Designing a nanobody against a nucleotidyltransferase from Adonisia turfae

Target nucleotidyltransferase sequence: MGTAQSLSNTSEKKILTHKAVAASIQENLQSIQSFDVKSLELFGSVARNEATESSDLDFLVDFNSPATFDRYMDLKFFLENLFKCPIDLVTKRSLKPALQATVLKEAIRVA

Starting nanobody (VHH) sequence: QVQLQESGGGLVQAGGSLRLSCAASGNSSLINDVGWYRQAPGKEREFVAAIFKNGNLLYADSVKGRFTISRDNAKNTVYLQMNSLKPEDTAVYYCASDRRKYWGQGTQVTVSS

Modelled complex:
């Protein structure tokens, strides 16, 4: 059995599922809450289980207070390090009304 | 390496307008995420506005509705349109990018009453 050196090596999957993303977020909830996060939702291709190995992870975030450049970037970099892929982080307060229906239909609360 | 240069500052009467520019140069790379900050004499530097690669925008409450941030990718430049200026907007304005690793030298904005 080829690469039975470590179970963690299989966690380098090319395609993330929304269940795997949610589990990782829950394991890191205290760190995520330290960025003043009120809610974090997954949307896009991963939320729809249509992700490819080139897919970004798309998150919709709401902060307890108005977001700042530093807080937004700290969360974005944390998530990039956690999932080892590009992160598209969108704030709820900046989401245009025309896009809200589409995003909310597919969004999955992960924190 | 990226070099940022602010311009467009100056003296303006209260109620007036200015447009600041943050131009990126050096290795001719685009600026993905840019934030504007300002610092008045004797005060801490404070966040003003930001624009991100995905088009998301952030504004400090003190400037929301009066300031508009935008980007021209062809010119590799981020703009801050400042309307309805108040004396309390007087500060040196800085742009920053890439987790505040790159900063401009600042441009002075002075709003007289």

The site of interest on the target comprised helical residues (F69, D70, Y72, M73, D74, F77, R93 and S94), a strand running from D88 to T91, and loop residues P66, A67 and T68. Numbering is sequential along each chain and follows no antibody scheme.

Nothing was measured in a laboratory: all structures and outcomes were computed. Each step made one change to the binder and compared the variant with the reference, meaning the best design up to that point. The first reference was the starting nanobody, which the prediction could not place on the target with confidence.

Step 1. D33V replaced an acidic side chain in the binder's CDR1 with a small, branched hydrophobic one. With the pose unsettled, D33 had no known partners. Predicted binding deteriorated. The variant had no reliable pose either, so no particular contact could be blamed.

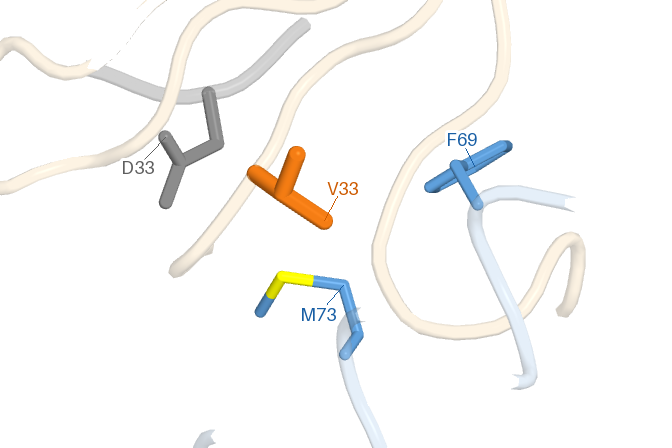
D33V near target F69 and M73, with the old side chain gray, the new one orange and target residues blue, as in all close-ups. Each close-up shows one of several predicted models, with close polar atoms joined by dashes; the description keeps to bonds found in a majority of the models.

Step 2. R100K exchanged one positive side chain for another in CDR3, where R100 had no established contacts. The variant was predicted to be neither a stronger nor a weaker binder, and R100 stayed. Its placement was still uncertain, and keeping the charge may have made the swap a mild one.

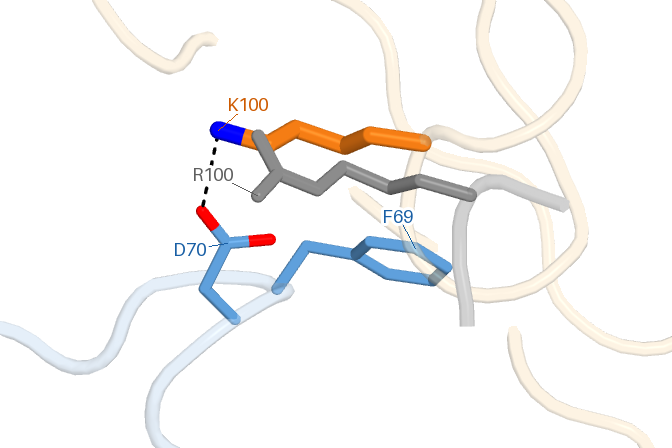
R100K with target F69 and D70.

Step 3. A50H put a polar ring in place of a methyl group in CDR2, whose surroundings at the interface were unknown. Computed binding strength seemed lower than for the reference. No dependable pose emerged, though histidine may have needed more room than the position offered.

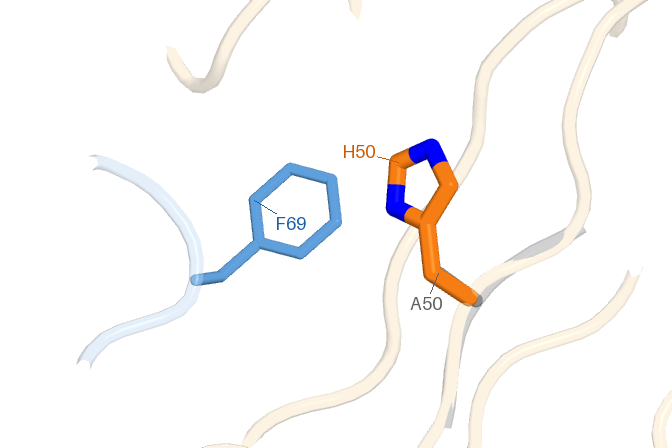
A50H with target F69, the old binder overlaid on the new pose.

Step 4. F52W enlarged an aromatic side chain in CDR2 that could not yet be assigned any target partners. The modelled interface was likely worse than that of the reference. The pose remained unresolved, so excess bulk was only a possible explanation.

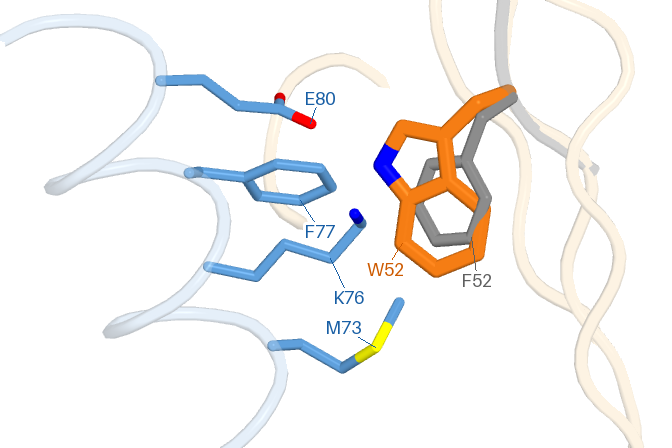
F52W with target M73, K76, F77 and E80, the old binder overlaid on the new pose.

Step 5. L58K introduced a positive charge at a hydrophobic CDR2 position with no defined contacts. The prediction judged the change detrimental. Lysine is costly to shield from water, but without a trustworthy pose that reason could not be checked.

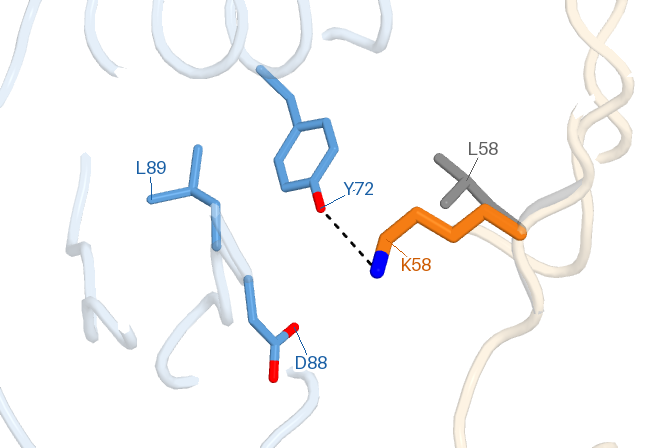
L58K with target Y72, D88 and L89, the old binder overlaid on the new pose.

Step 6. D33F returned to the CDR1 aspartate, still without known partners, and substituted an aromatic ring. Predicted binding of the target declined. The variant could not be placed reliably, and a large hydrophobic group had served no better than the aspartate, as with the small one earlier.

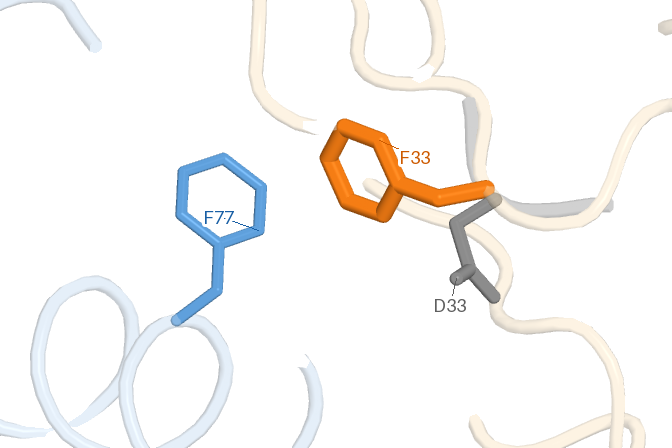
D33F with target F77, the old binder overlaid on the new pose.

Step 7. V34M lengthened a hydrophobic CDR1 side chain for which no target contact was established. This variant was expected to be the weaker binder, and its pose stayed uncertain. The position commonly faces into a nanobody's core, so the effect may have been indirect.

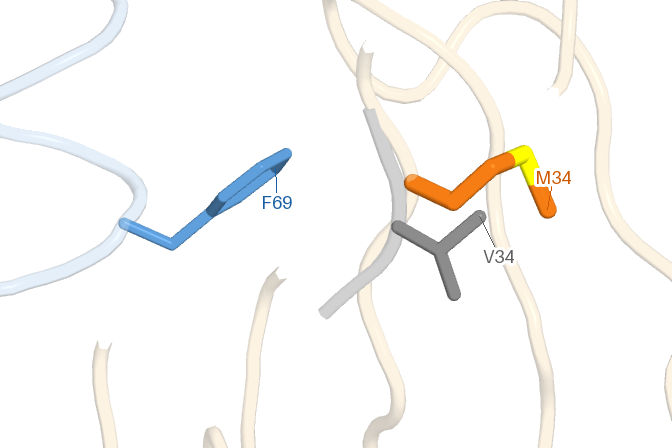
V34M with target F69.

Step 8. N54V replaced a CDR2 amide, its partners unknown, with a branched hydrocarbon. Modelled binding strength appeared to fall below that of the reference. There was no firm pose to interpret, although valine lacks asparagine's side-chain hydrogen bonding and fits tight turns less readily.

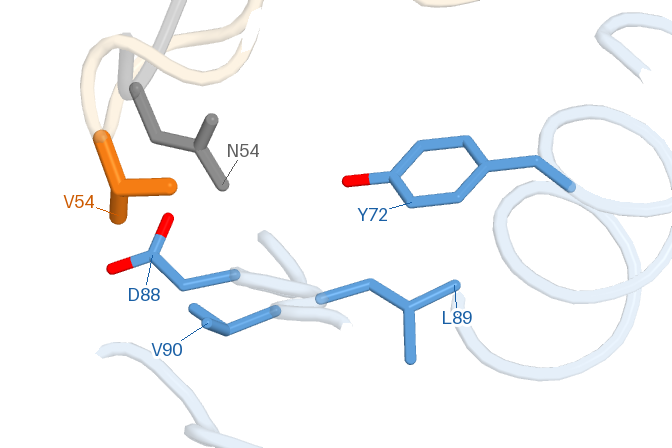
N54V with target Y72, D88, L89 and V90.

Step 9. F52E substituted a negative charge for the CDR2 phenyl ring, whose contacts were still undefined. The predicted interface was probably poorer than the reference's. The variant found no convincing placement, and the loss of hydrophobic surface was one plausible cause.

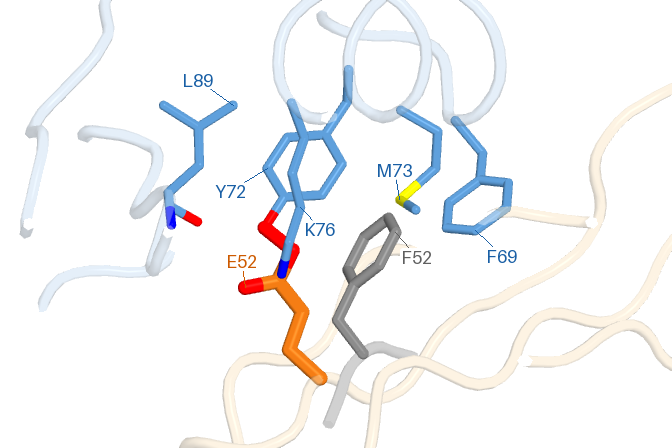
F52E with target F69, Y72, M73, K76 and L89.

Step 10. F52R gave the same unplaced ring a long, positively charged replacement. The computed verdict was unfavorable, and the pose was again ambiguous. Since both signs of charge had fared worse than phenylalanine, the position seemed to prefer an uncharged residue.

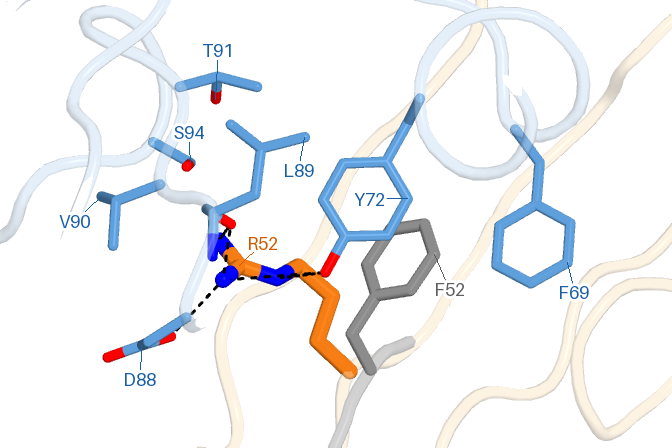
F52R with target F69, Y72, the D88 to T91 strand and S94.

Step 11. D33I put isoleucine in place of the CDR1 aspartate, which still had no assignable contacts. Predicted binding worsened, with no credible pose. Valine, phenylalanine and isoleucine had now all fallen short here, suggesting that aspartate's polarity or shape mattered.

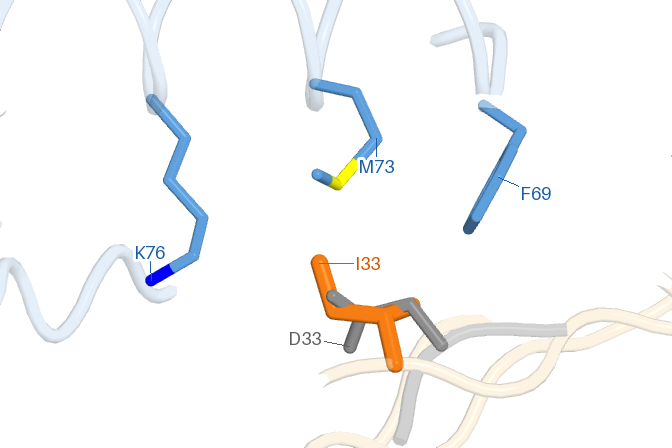
D33I with target F69, M73 and K76.

Step 12. I31L moved a branch point in a CDR1 side chain without altering its size. I31 had no known target partners. The variant was predicted to be the stronger binder and became the reference. The nanobody could now be placed on the target, yet L31 itself made no consistent contact with it. Contacts therefore did not explain the gain, which may have come from the way leucine shaped the loop.

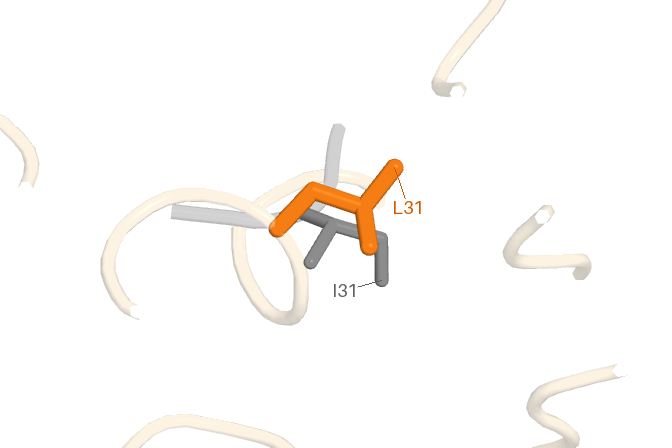
I31L, with no target residue close enough to be drawn.

Step 13. F52I replaced the CDR2 ring with a branched aliphatic group. In the reference, F52 rested against target F69, Y72 and M73. Computed binding strength seemed level with the reference, so F52 was retained.

I52 kept F69 and Y72 but no longer reached M73. Binder N56 gained a hydrogen bond to the backbone of target L89 and contact with S94, while binder L58 left target A67. These gains and losses may have cancelled, and an aromatic ring appeared dispensable at position 52.

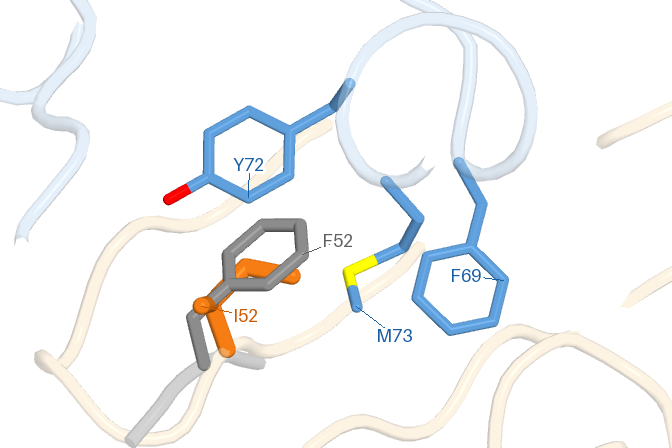
F52I with target F69, Y72 and M73.

Step 14. D98Y exchanged a short acidic side chain in CDR3 for a large aromatic one with a hydroxyl group. D98 had only grazed target F69 and F77. The modelled interface was far better than the reference's, and the change was carried forward alongside I31L.

Y98 lay against target D70, M73, D74 and F77 and formed a hydrogen bond with D74. Binder N56 gained contact with target Y72 and a hydrogen bond to the T91 backbone, and the backbone of binder R99 bonded to target D70. Binder Y37 lost its hydrogen bond to target D70, and binder R99 and R100 lost contact with target F77 and D70, respectively. Tyrosine probably suited this helix because it could both cover hydrophobic surface and donate a hydrogen bond. Removing a negative charge near two target aspartates may also have helped.

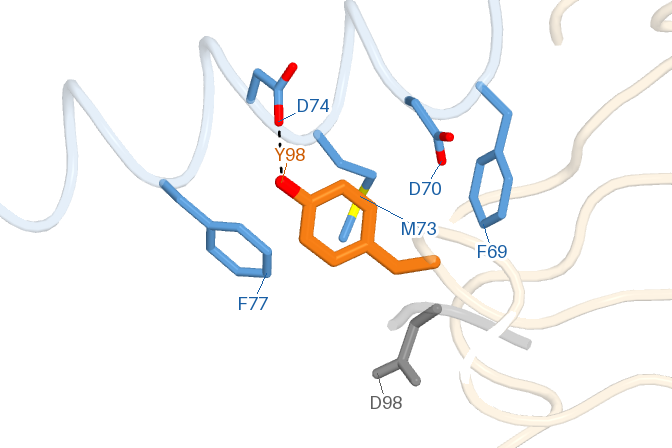
D98Y with target F69, D70, M73, D74 and F77, the two designs superimposed.

Step 15. Y98L substituted leucine for the tyrosine that covered target D70, M73, D74 and F77 and bonded to D74. The prediction rated this strongly detrimental, and Y98 stayed. The variant could no longer be positioned with confidence. Leucine also lacked the original negative charge, so charge removal alone seemed insufficient. The ring, the hydroxyl or both were probably needed.

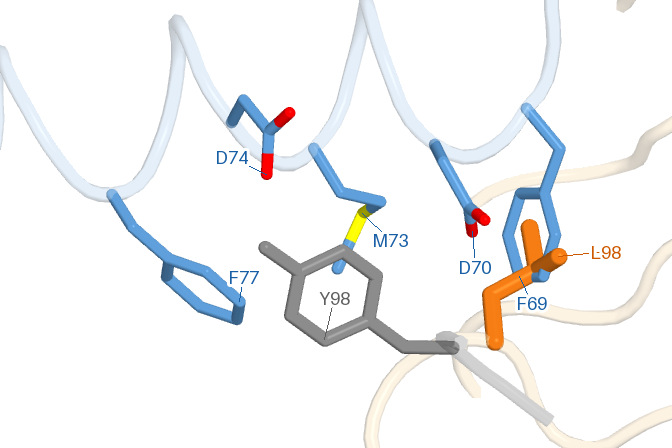
Y98L with target F69, D70, M73, D74 and F77, the two designs superimposed.

Step 16. S97R placed a long, charged side chain in CDR3, where serine had only brushed target F69. Predicted binding deteriorated sharply, and the change was dropped.

R97 likewise made only marginal contact with F69. Binder K64 gained a hydrogen bond to the backbone of target R93, and binder Y98 gained contact with target F69. However, binder N54 lost its hydrogen bonds to target Y72 and the L89 backbone, and binder N56 came away from Y72. The bulky arginine may have shifted the nanobody enough to loosen CDR2.

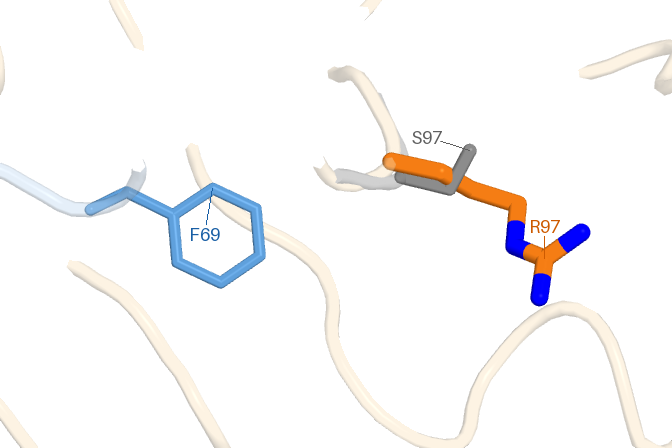
S97R with target F69.

Step 17. F52M introduced a flexible, sulfur-containing side chain where the phenyl ring met target F69, Y72 and M73. The variant was expected to bind more strongly and became the reference.

M52 touched the same residues, while binder N54 lost its hydrogen bond to target Y72 and binder L58 lost contact with target T68. The contacts alone did not account for the gain. Methionine may have adapted to the patch more closely than rigid phenylalanine or shorter isoleucine, without the bulk of tryptophan or the charge of glutamate and arginine.

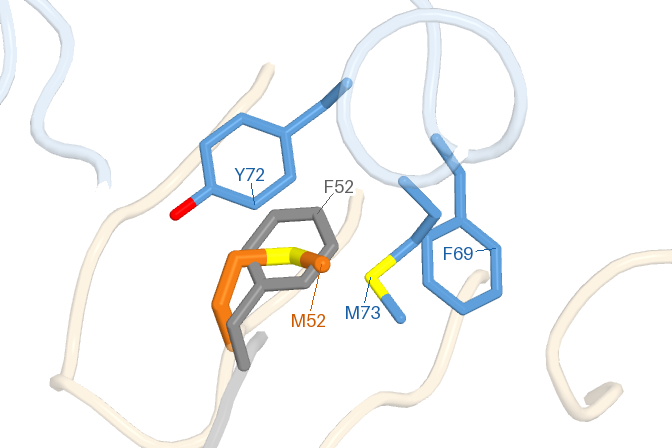
F52M with target F69, Y72 and M73.

Step 18. L57F enlarged a CDR2 residue that had engaged the target through a backbone hydrogen bond to S94. Modelled binding strength seemed lower than for the reference, and L57 was kept.

F57 preserved that bond and added packing against target R93 and S94, but binder Y37 lost target F69 and binder M52 lost target M73. The new contact at the edge of the site apparently came at the expense of more valuable packing at its center.

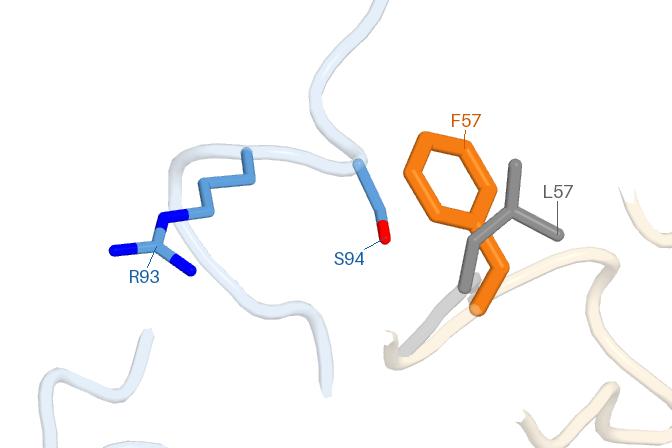
L57F with target R93 and S94.

Step 19. N56M replaced a CDR2 amide with a longer hydrophobic side chain. N56 had packed against target Y72 and T91 and formed hydrogen bonds with both the backbone and the side chain of T91. The predicted interface was far worse than the reference's, and the change was discarded.

M56 touched target Y72, V90, T91 and S94 but made neither hydrogen bond. The backbone bonds from binder L57 to target S94 and from binder R99 to target D70 also disappeared, as did the packing of binder Y98 on D70. A new salt bridge between binder D33 and target K76 and a hydrogen bond between binder Y37 and target D70 did not compensate. Asparagine had probably anchored the loop to the strand in a way that hydrophobic contact could not.

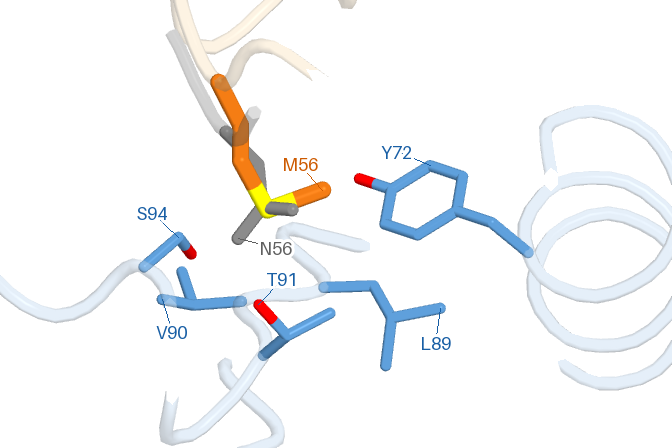
N56M with target Y72, L89, V90, T91 and S94.

The best design overall was the reference from step 17, carrying I31L, F52M and D98Y. Its modelled interface was confident, and it was predicted to bind far better than the starting nanobody.

Final nanobody sequence: QVQLQESGGGLVQAGGSLRLSCAASGNSSLLNDVGWYRQAPGKEREFVAAIMKNGNLLYADSVKGRFTISRDNAKNTVYLQMNSLKPEDTAVYYCASYRRKYWGQGTQVTVSS

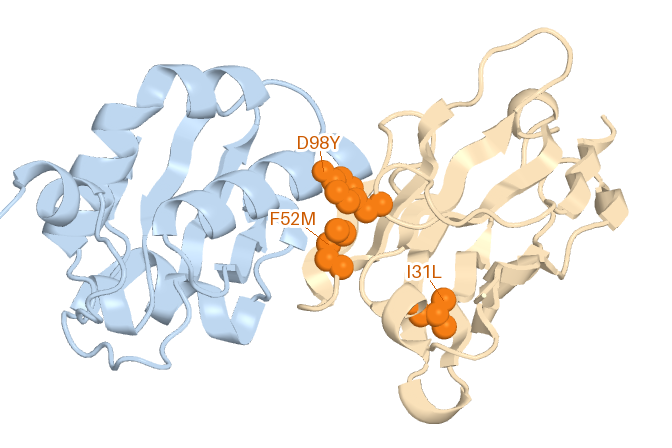
The whole final complex, with the target pale blue, the binder pale orange and side chains that differ from the start as orange spheres.

The predictions favored a binder that covered the target's hydrophobic patch of F69, Y72 and M73. Flexible, uncharged M52 reached across this patch, supported by binder D33, Y37, F47 and A50 around target F69 and by binder L58 on target Y72. Further along the helix, they favored tyrosine at binder position 98, covering target M73 and F77 and bonding to D74. Beside it, binder R99 made a salt bridge with target D74 and a backbone hydrogen bond to D70.

Along the target's strand, the predictions favored small polar side chains: binder N54 bonded to target D88 and the L89 backbone, and binder N56 to target T91. The backbone of binder L57 extended this network to target S94. Leucine was preferred to isoleucine at binder position 31, despite making no steady contact.

The changes to avoid, by these predictions, were leucine or aspartate at binder position 98, methionine at 56, arginine at 97 and phenylalanine at 57. Hydrophobic replacements at 33 and 54, charges at 52 and 58, and larger residues at 34, 50 and 52 were also disfavored, although those were tested before a reliable pose existed and offer weaker structural guidance.